Scientist: The target is an imelysin family protein from Mesorhizobium.

Target sequence: MGKAGRFAAQWASPGPDNPLYRDGSEAVTELMGAFINGLELVRDQRLKSFFGASPDEDKPKQAIYWRSGLTGAALAANLDGMNRLFQASNLGDALPKDERWIADSIEIQLVNGVAAAREASGPATEVLADSKRRAALEHFQLITSSLSNLFGTRLSGAFGLTAGFSSLDGD

Starting minibinder: MTKLERQVKNLKNIAKSGGDSDNIFDFKAIASSLVYYFNSESESLSESDKKLLEEAKEIIEAFSKKLKKLSQ

Predicted starting complex, target first:
Amino acid sequence: MGKAGRFAAQWASPGPDNPLYRDGSEAVTELMGAFINGLELVRDQRLKSFFGASPDEDKPKQAIYWRSGLTGAALAANLDGMNRLFQASNLGDALPKDERWIADSIEIQLVNGVAAAREASGPATEVLADSKRRAALEHFQLITSSLSNLFGTRLSGAFGLTAGFSSLDGD
Amino acid sequence: MTKLERQVKNLKNIAKSGGDSDNIFDFKAIASSLVYYFNSESESLSESDKKLLEEAKEIIEAFSKKLKKLSQ
């Protein structure tokens, strides 16, 4: 009762020695690259262009949408899109039970990053001058660095991908 | 499992994994998120949330001592 149907579903499960793993691994590798490259865009181009190590190093007019007050909304939309893609991928369900905390961490940090970016609302000059909103961007920066490690090292490692993704210089 | 419970569990897992540079980044981000949550919700914390935050403080303190020793 369900022998043939369950066998086909169980047989299709991914694994290093499974003959279907090669095609699934290529798809997972491409998807992982999309997340990592997306995080590099957000952190290293969109955030670092205007967010300095200290207020004296801030460059508010280099922020995308700096006049209209949409800089934070754009950052939030980037992470929200990544979260929707990550949930749709079902990669968390493919993890062994003892590694599923990686997917939990990714989701939590994506949600936290969206909230931090939304808290940094308003024109970039005003955001960077307000200590609370600037602190939200500091939190956002740490979150994107954590996400880069979670995708590039933890999740990639769990799927047997090379450490090369985690060692790529985002600069 | 609640969001806070997941964050504290992840903090525990990272602290157990050791103090390499990747673990340090993850730890700092989660610790910062817990501090952010505590400051934002301080008036509405349930008893279970207060207990989780005390547990998190212990983990952060112990791991910070471990990191300080490793930096020598």

Every structure and binding effect discussed here is computed rather than measured.

How would you categorise K3M+Y36R: affinity-enhancing, affinity-reducing or affinity-neutral?

Colleague: Strongly affinity-enhancing, by prediction. The starting design has no reliably placed complex. Now the binder's Arg36, on helix 2, forms a salt bridge with the target's Glu119 and rests against His139, while Met3, on helix 1, grazes Ile108 and Val111. Residues numbered above 100 are always the target's. The charge pair plausibly anchors the binder, though neither swap is tested alone. This mutant becomes the parent sequence.

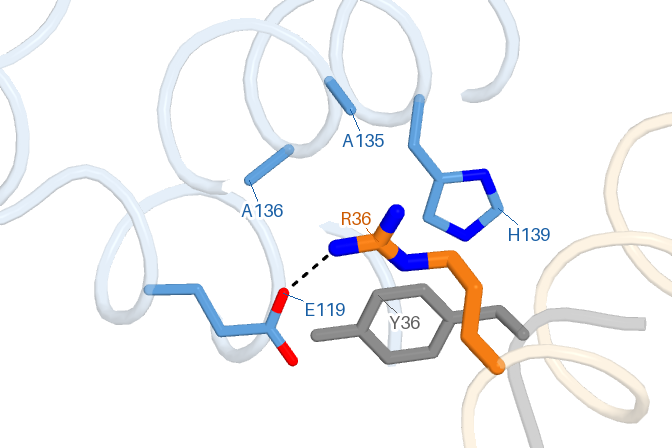
Y36R beside the target's Glu119 and His139, with the old side chain gray, the new one orange and target residues blue. Here and below, any dashes link polar atoms that lie close in one sampled model; the text counts only contacts that most of the models share.

Scientist: True or false: G19T+F25L makes it a weaker binder.

Colleague: False, it is predicted to bind much more strongly. Loop position 19 makes no lasting target contact either way, and Leu25 on helix 2 lies against Ser145 and Ser146 as phenylalanine did. Ala29 loses touch with Ile143. The contacts don't explain the gain, though leucine may fit better or threonine may restrain the loop. Both swaps carry forward.

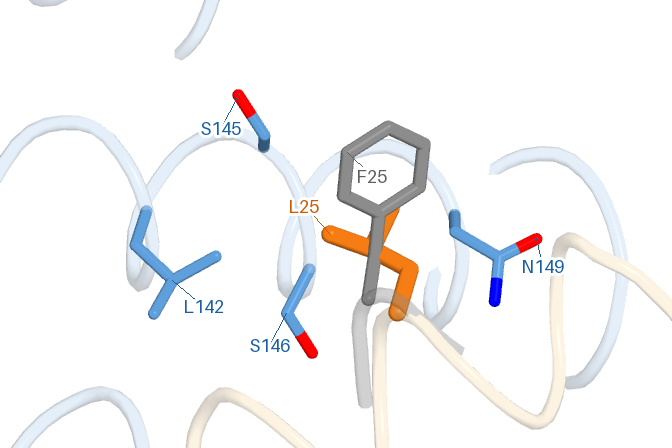
F25L near the target's Ser145 and Ser146.

Scientist: Is this binder improved by D22N+L25I?

Colleague: It appears not; predicted binding hardly changes. Asn22 on helix 2 keeps aspartate's packing and backbone hydrogen bond with Asn149, and Ile25 covers the same serines as leucine. Similar shapes seem to do similar jobs. The parent sequence stays.

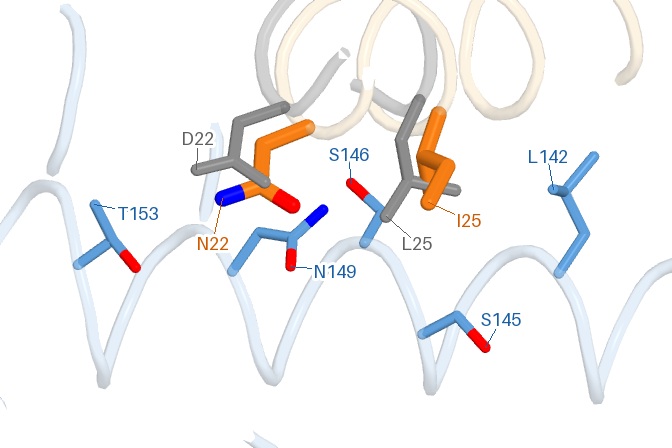
D22N and L25I near the target's Asn149, Ser145 and Ser146.

Scientist: Is N10H+S32I likely to strengthen binding?

Colleague: No, it is expected to weaken it. On helix 1, His10 keeps asparagine's hydrogen bond to Ser105 but loses the one to the Trp101 backbone, packing on that residue instead. Asn13 and Ile14 come away from Trp101, and Asp22 loses its backbone bond to Asn149. On helix 2, Ile32 presses on His139, which serine only brushed. Leu25 and Ala29 gain contacts, so the helix may be resettling around the extra bulk.

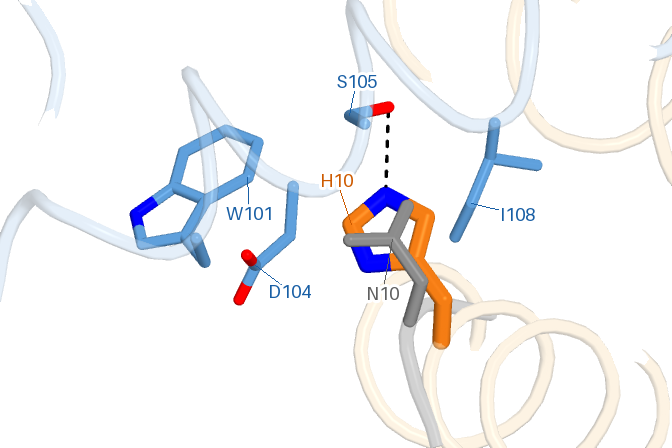
N10H among the target's Trp101, Ser105 and Ile108.

Scientist: Can you tell me whether D22V+S32I improves or worsens binding?

Colleague: Worsens it, in the model. Val22 still touches Asn149, but the hydrogen bonds to it from positions 22 and 26 both disappear. Ile32 again meets His139, with the same gains at Leu25 and Ala29. Being in both mutants makes S32I a suspect, although its partners could also cost something.

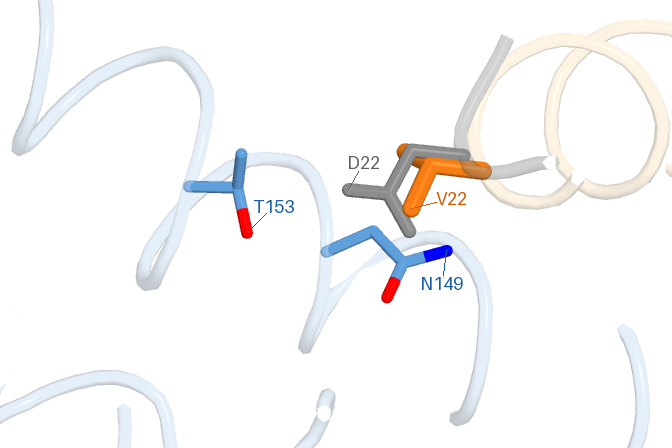
D22V beside the target's Asn149 and Thr153.

Scientist: Which category fits R6V+D22Q?

Colleague: Sharply affinity-reducing, as computed. Arg6 on helix 1 forms salt bridges with Asp104 and Glu107; valine only packs against Asp104 and Ile108, and Asn10 slips off Ile108. Gln22 keeps its hold on Asn149 and adds a hydrogen bond to Thr153, so leaving that acidic patch without a positive partner is the likelier cause.

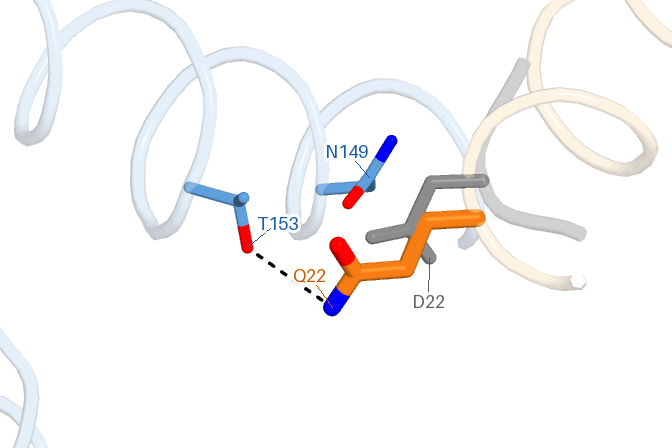
D22Q beside the target's Asn149 and Thr153.

Scientist: True or false: S33T+R36K weakens binding.

Colleague: True, the prediction is weaker. Thr33 on helix 2 keeps serine's hydrogen bonds to Asn112 and His139 and adds packing on Asn112. Lys36 still pairs with Glu119 but no longer lies against His139. Arginine's flat guanidinium group may offer more than charge, or threonine's methyl may crowd the site.

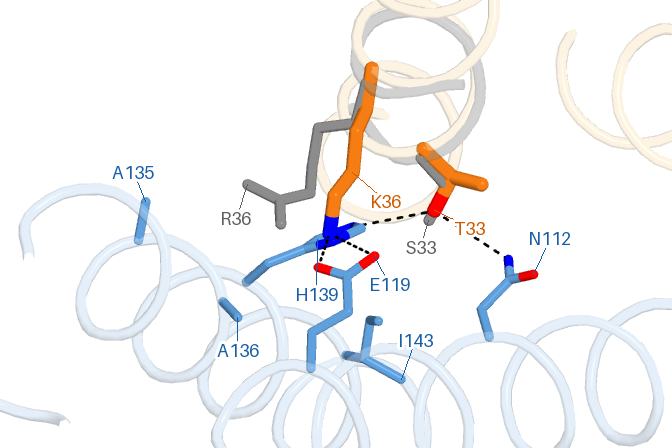
S33T and R36K near the target's Asn112, Glu119 and His139.

Scientist: Does N23E+I30L improve the binder?

Colleague: Apparently not; modelled binding stays level. Both sit on helix 2. Glu23 only skims Arg154, where asparagine made a hydrogen bond, but the binder's Ser17 picks one up, perhaps compensating. Leu30 rests on Gln109 as isoleucine did. Neither swap is kept.

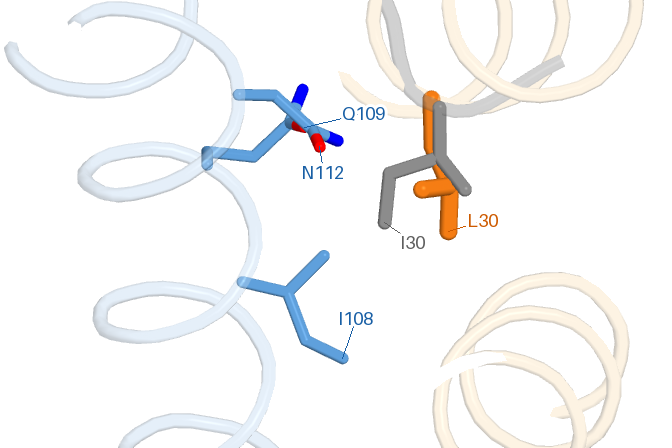
I30L near the target's Ile108, Gln109 and Asn112.

Scientist: Is A29H+S32Y likely to strengthen binding?

Colleague: No, it is predicted to weaken it greatly. Ala29 on helix 2 sits against Leu142, whereas histidine meets Ser146 instead. Tyr32, for all its size, only brushes His139 and Leu142. Arg36 gains a hydrogen bond to His139, but Gln7 loses its bond to Asn112 and Asp22 leaves Asn149. Two rings replacing small side chains probably push the binder out of position.

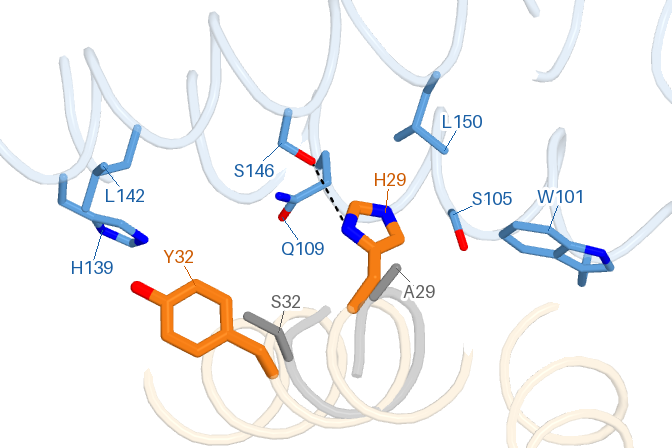
A29H and S32Y near the target's His139, Leu142 and Ser146, with the old binder laid onto the new pose.

Scientist: Does L25S+S32H improve or worsen binding?

Colleague: Worsens it considerably, by prediction. Ser25 scarcely reaches the two serines that leucine covered, His32 leans on His139, and Asp22 loses its backbone bond to Asn149. Lost nonpolar packing at 25 and added bulk at 32 could both contribute.

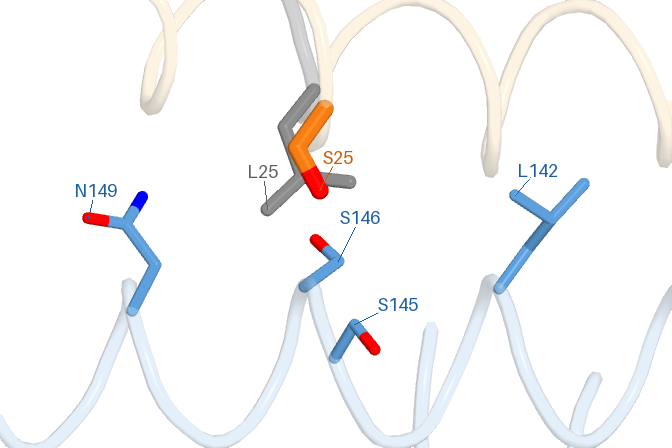
L25S near the target's Ser145 and Ser146.

Scientist: How would you categorise N13M+R36F?

Colleague: Affinity-reducing, in the model. Met13 on helix 1 touches Trp101 just as asparagine did. Phe36 keeps the packing on His139 but has no charge for Glu119, which makes the missing salt bridge the probable cause.

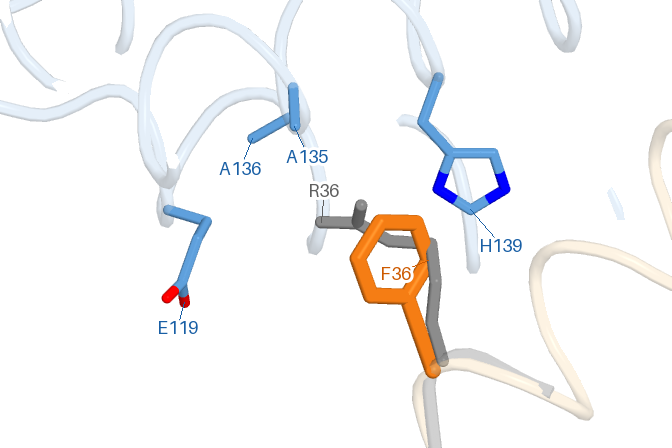
R36F beside the target's Glu119 and His139.

Scientist: True or false: M3D+K28E makes it a weaker binder.

Colleague: False; its predicted binding barely shifts. Asp3 gives up methionine's contact with Val111, which seems to contribute little. Glu28 on helix 2 lies against Leu142 as lysine did, presumably through its carbon stem, whatever the charge. The parent sequence stands.

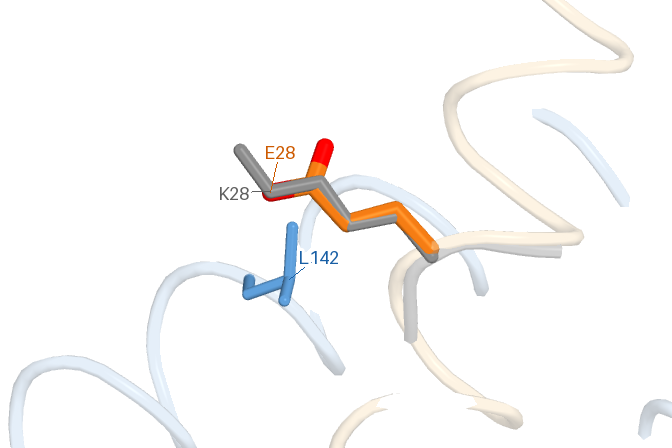
K28E beside the target's Leu142.

Scientist: Is the binder improved by D22H+D26T?

Colleague: It appears not; the computed result is much the same. His22 hydrogen-bonds to Asn149 and reaches Thr153. Thr26 on helix 2 retains aspartate's contacts with Ser146 and Leu150, but drops the hydrogen bond to Asn149 and the salt bridge to Arg154. Asp20 in the binder's loop takes over that bridge, possibly offsetting the loss. Neither swap carries forward.

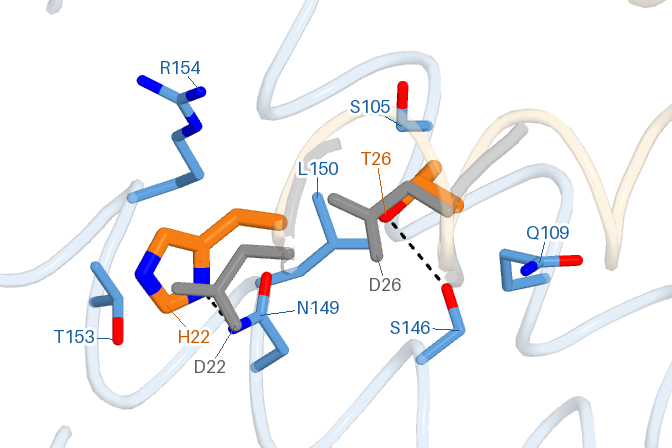
D22H and D26T near the target's Ser146, Asn149, Thr153 and Arg154.

Scientist: Is S33A+R36Y likely to strengthen binding?

Colleague: No, a large drop is expected. Ala33 has no hydroxyl to bond with Asn112 and His139. Tyr36 hydrogen-bonds to Glu119 and packs against it, but lacks arginine's salt bridge and His139 contact. Two neighbouring polar anchors are probably compromised at once.

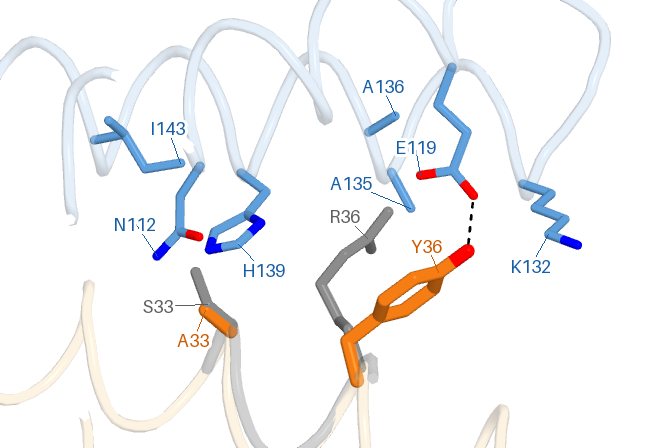
S33A and R36Y near the target's Asn112, Glu119 and His139.

Scientist: Can you tell me whether N10R+D22H improves or worsens binding?

Colleague: Neither; the prediction looks neutral, so the parent sequence stays. Arg10 trades asparagine's hydrogen bonds for packing on Trp101 and Ile108, while Asn13 and Ile14 leave Trp101. His22 again engages Asn149 and Thr153. Similar losses around Trp101 occur in N10H+S32I, so tolerating them here casts more suspicion on Ile32.

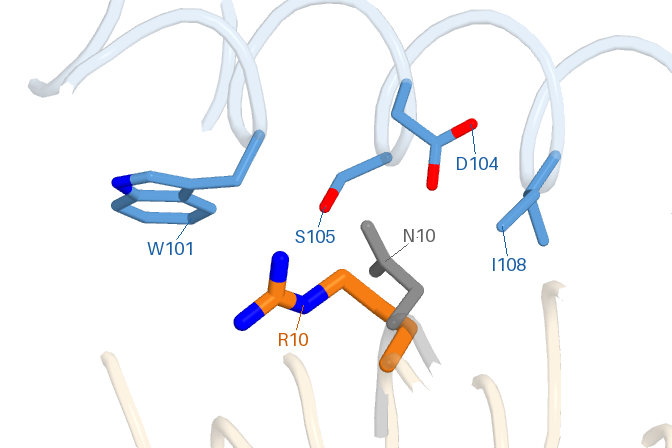
N10R among the target's Trp101, Ser105 and Ile108.

Scientist: Where would you class M3F+D26N?

Colleague: Affinity-enhancing, according to the prediction. Where methionine touched only Val111, Phe3 spreads across Ile108, Val111 and Asn112. Asn26 preserves aspartate's hydrogen bonds to Ser146 and Asn149 and its packing on Leu150, while Asp20 inherits the Arg154 salt bridge. Asp22 exchanges its backbone bond to Asn149 for a side-chain one. The ring's broader coverage is a plausible reason, but the swaps aren't separated. This becomes the parent sequence.

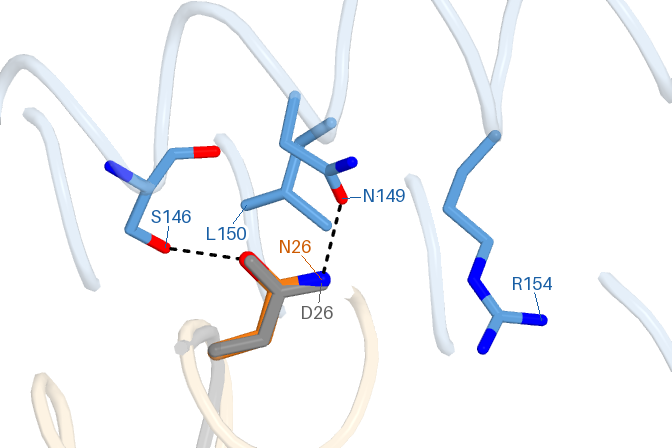
D26N among the target's Ser146, Asn149, Leu150 and Arg154.

Scientist: True or false: S21K+I30L weakens binding.

Colleague: False; modelled binding is about the same. Position 21 on helix 2 has no persistent target contact with either side chain. Leu30 only grazes Ile108, Gln109 and Asn112, where isoleucine packed on the first two, and Phe3 loses Asn112. These small losses seem tolerable, but the swaps aren't kept.

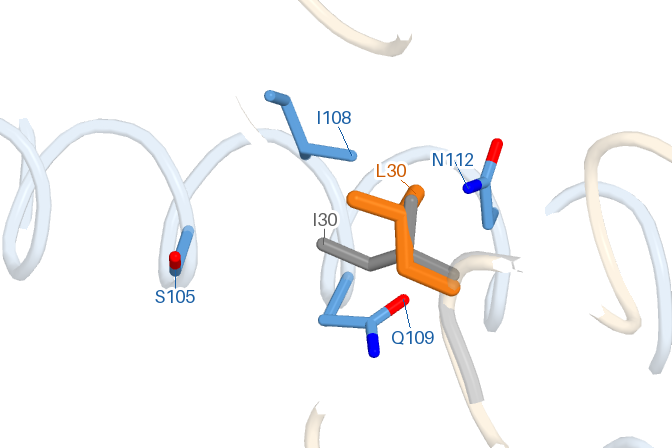
I30L near the target's Ile108, Gln109 and Asn112.

Scientist: Which design is best overall?

Colleague: The one carrying K3F+G19T+F25L+D26N+Y36R. It has a confidently modelled interface and is predicted to bind far better than the start.

Final sequence: MTFLERQVKNLKNIAKSGTDSDNILNFKAIASSLVRYFNSESESLSESDKKLLEEAKEIIEAFSKKLKKLSQ

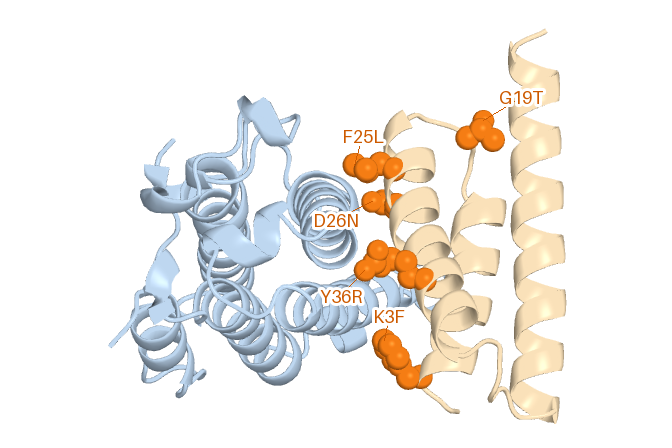
The whole final complex, with the target pale blue, the binder pale orange and side chains that differ from the start as orange spheres.

Scientist: What does this target want from a binder?

Colleague: The predictions favor arginines at binder positions 6 and 36, facing the target's Glu107 and Glu119, and serine at 33, bonding to Asn112 and His139. They favor an aromatic ring at 3 over Ile108 and Val111, and leucine or isoleucine at 25 against Ser145 and Ser146. Asn26 supplies hydrogen bonds to Ser146 and Asn149, while Asp20 pairs with Arg154. On helix 1, Gln7 bonds to Asn112, Asn10 bonds to Ser105, and residues 13, 14 and 17 rest on Trp101.

Positions 21, 23, 28 and 30 look more forgiving, and 22 accepts aspartate, asparagine or histidine. The predictions argue against bulk at 29 or 32, serine at 25, alanine at 33, and replacing either arginine. Since the swaps come in pairs, each of these single-position preferences remains an inference.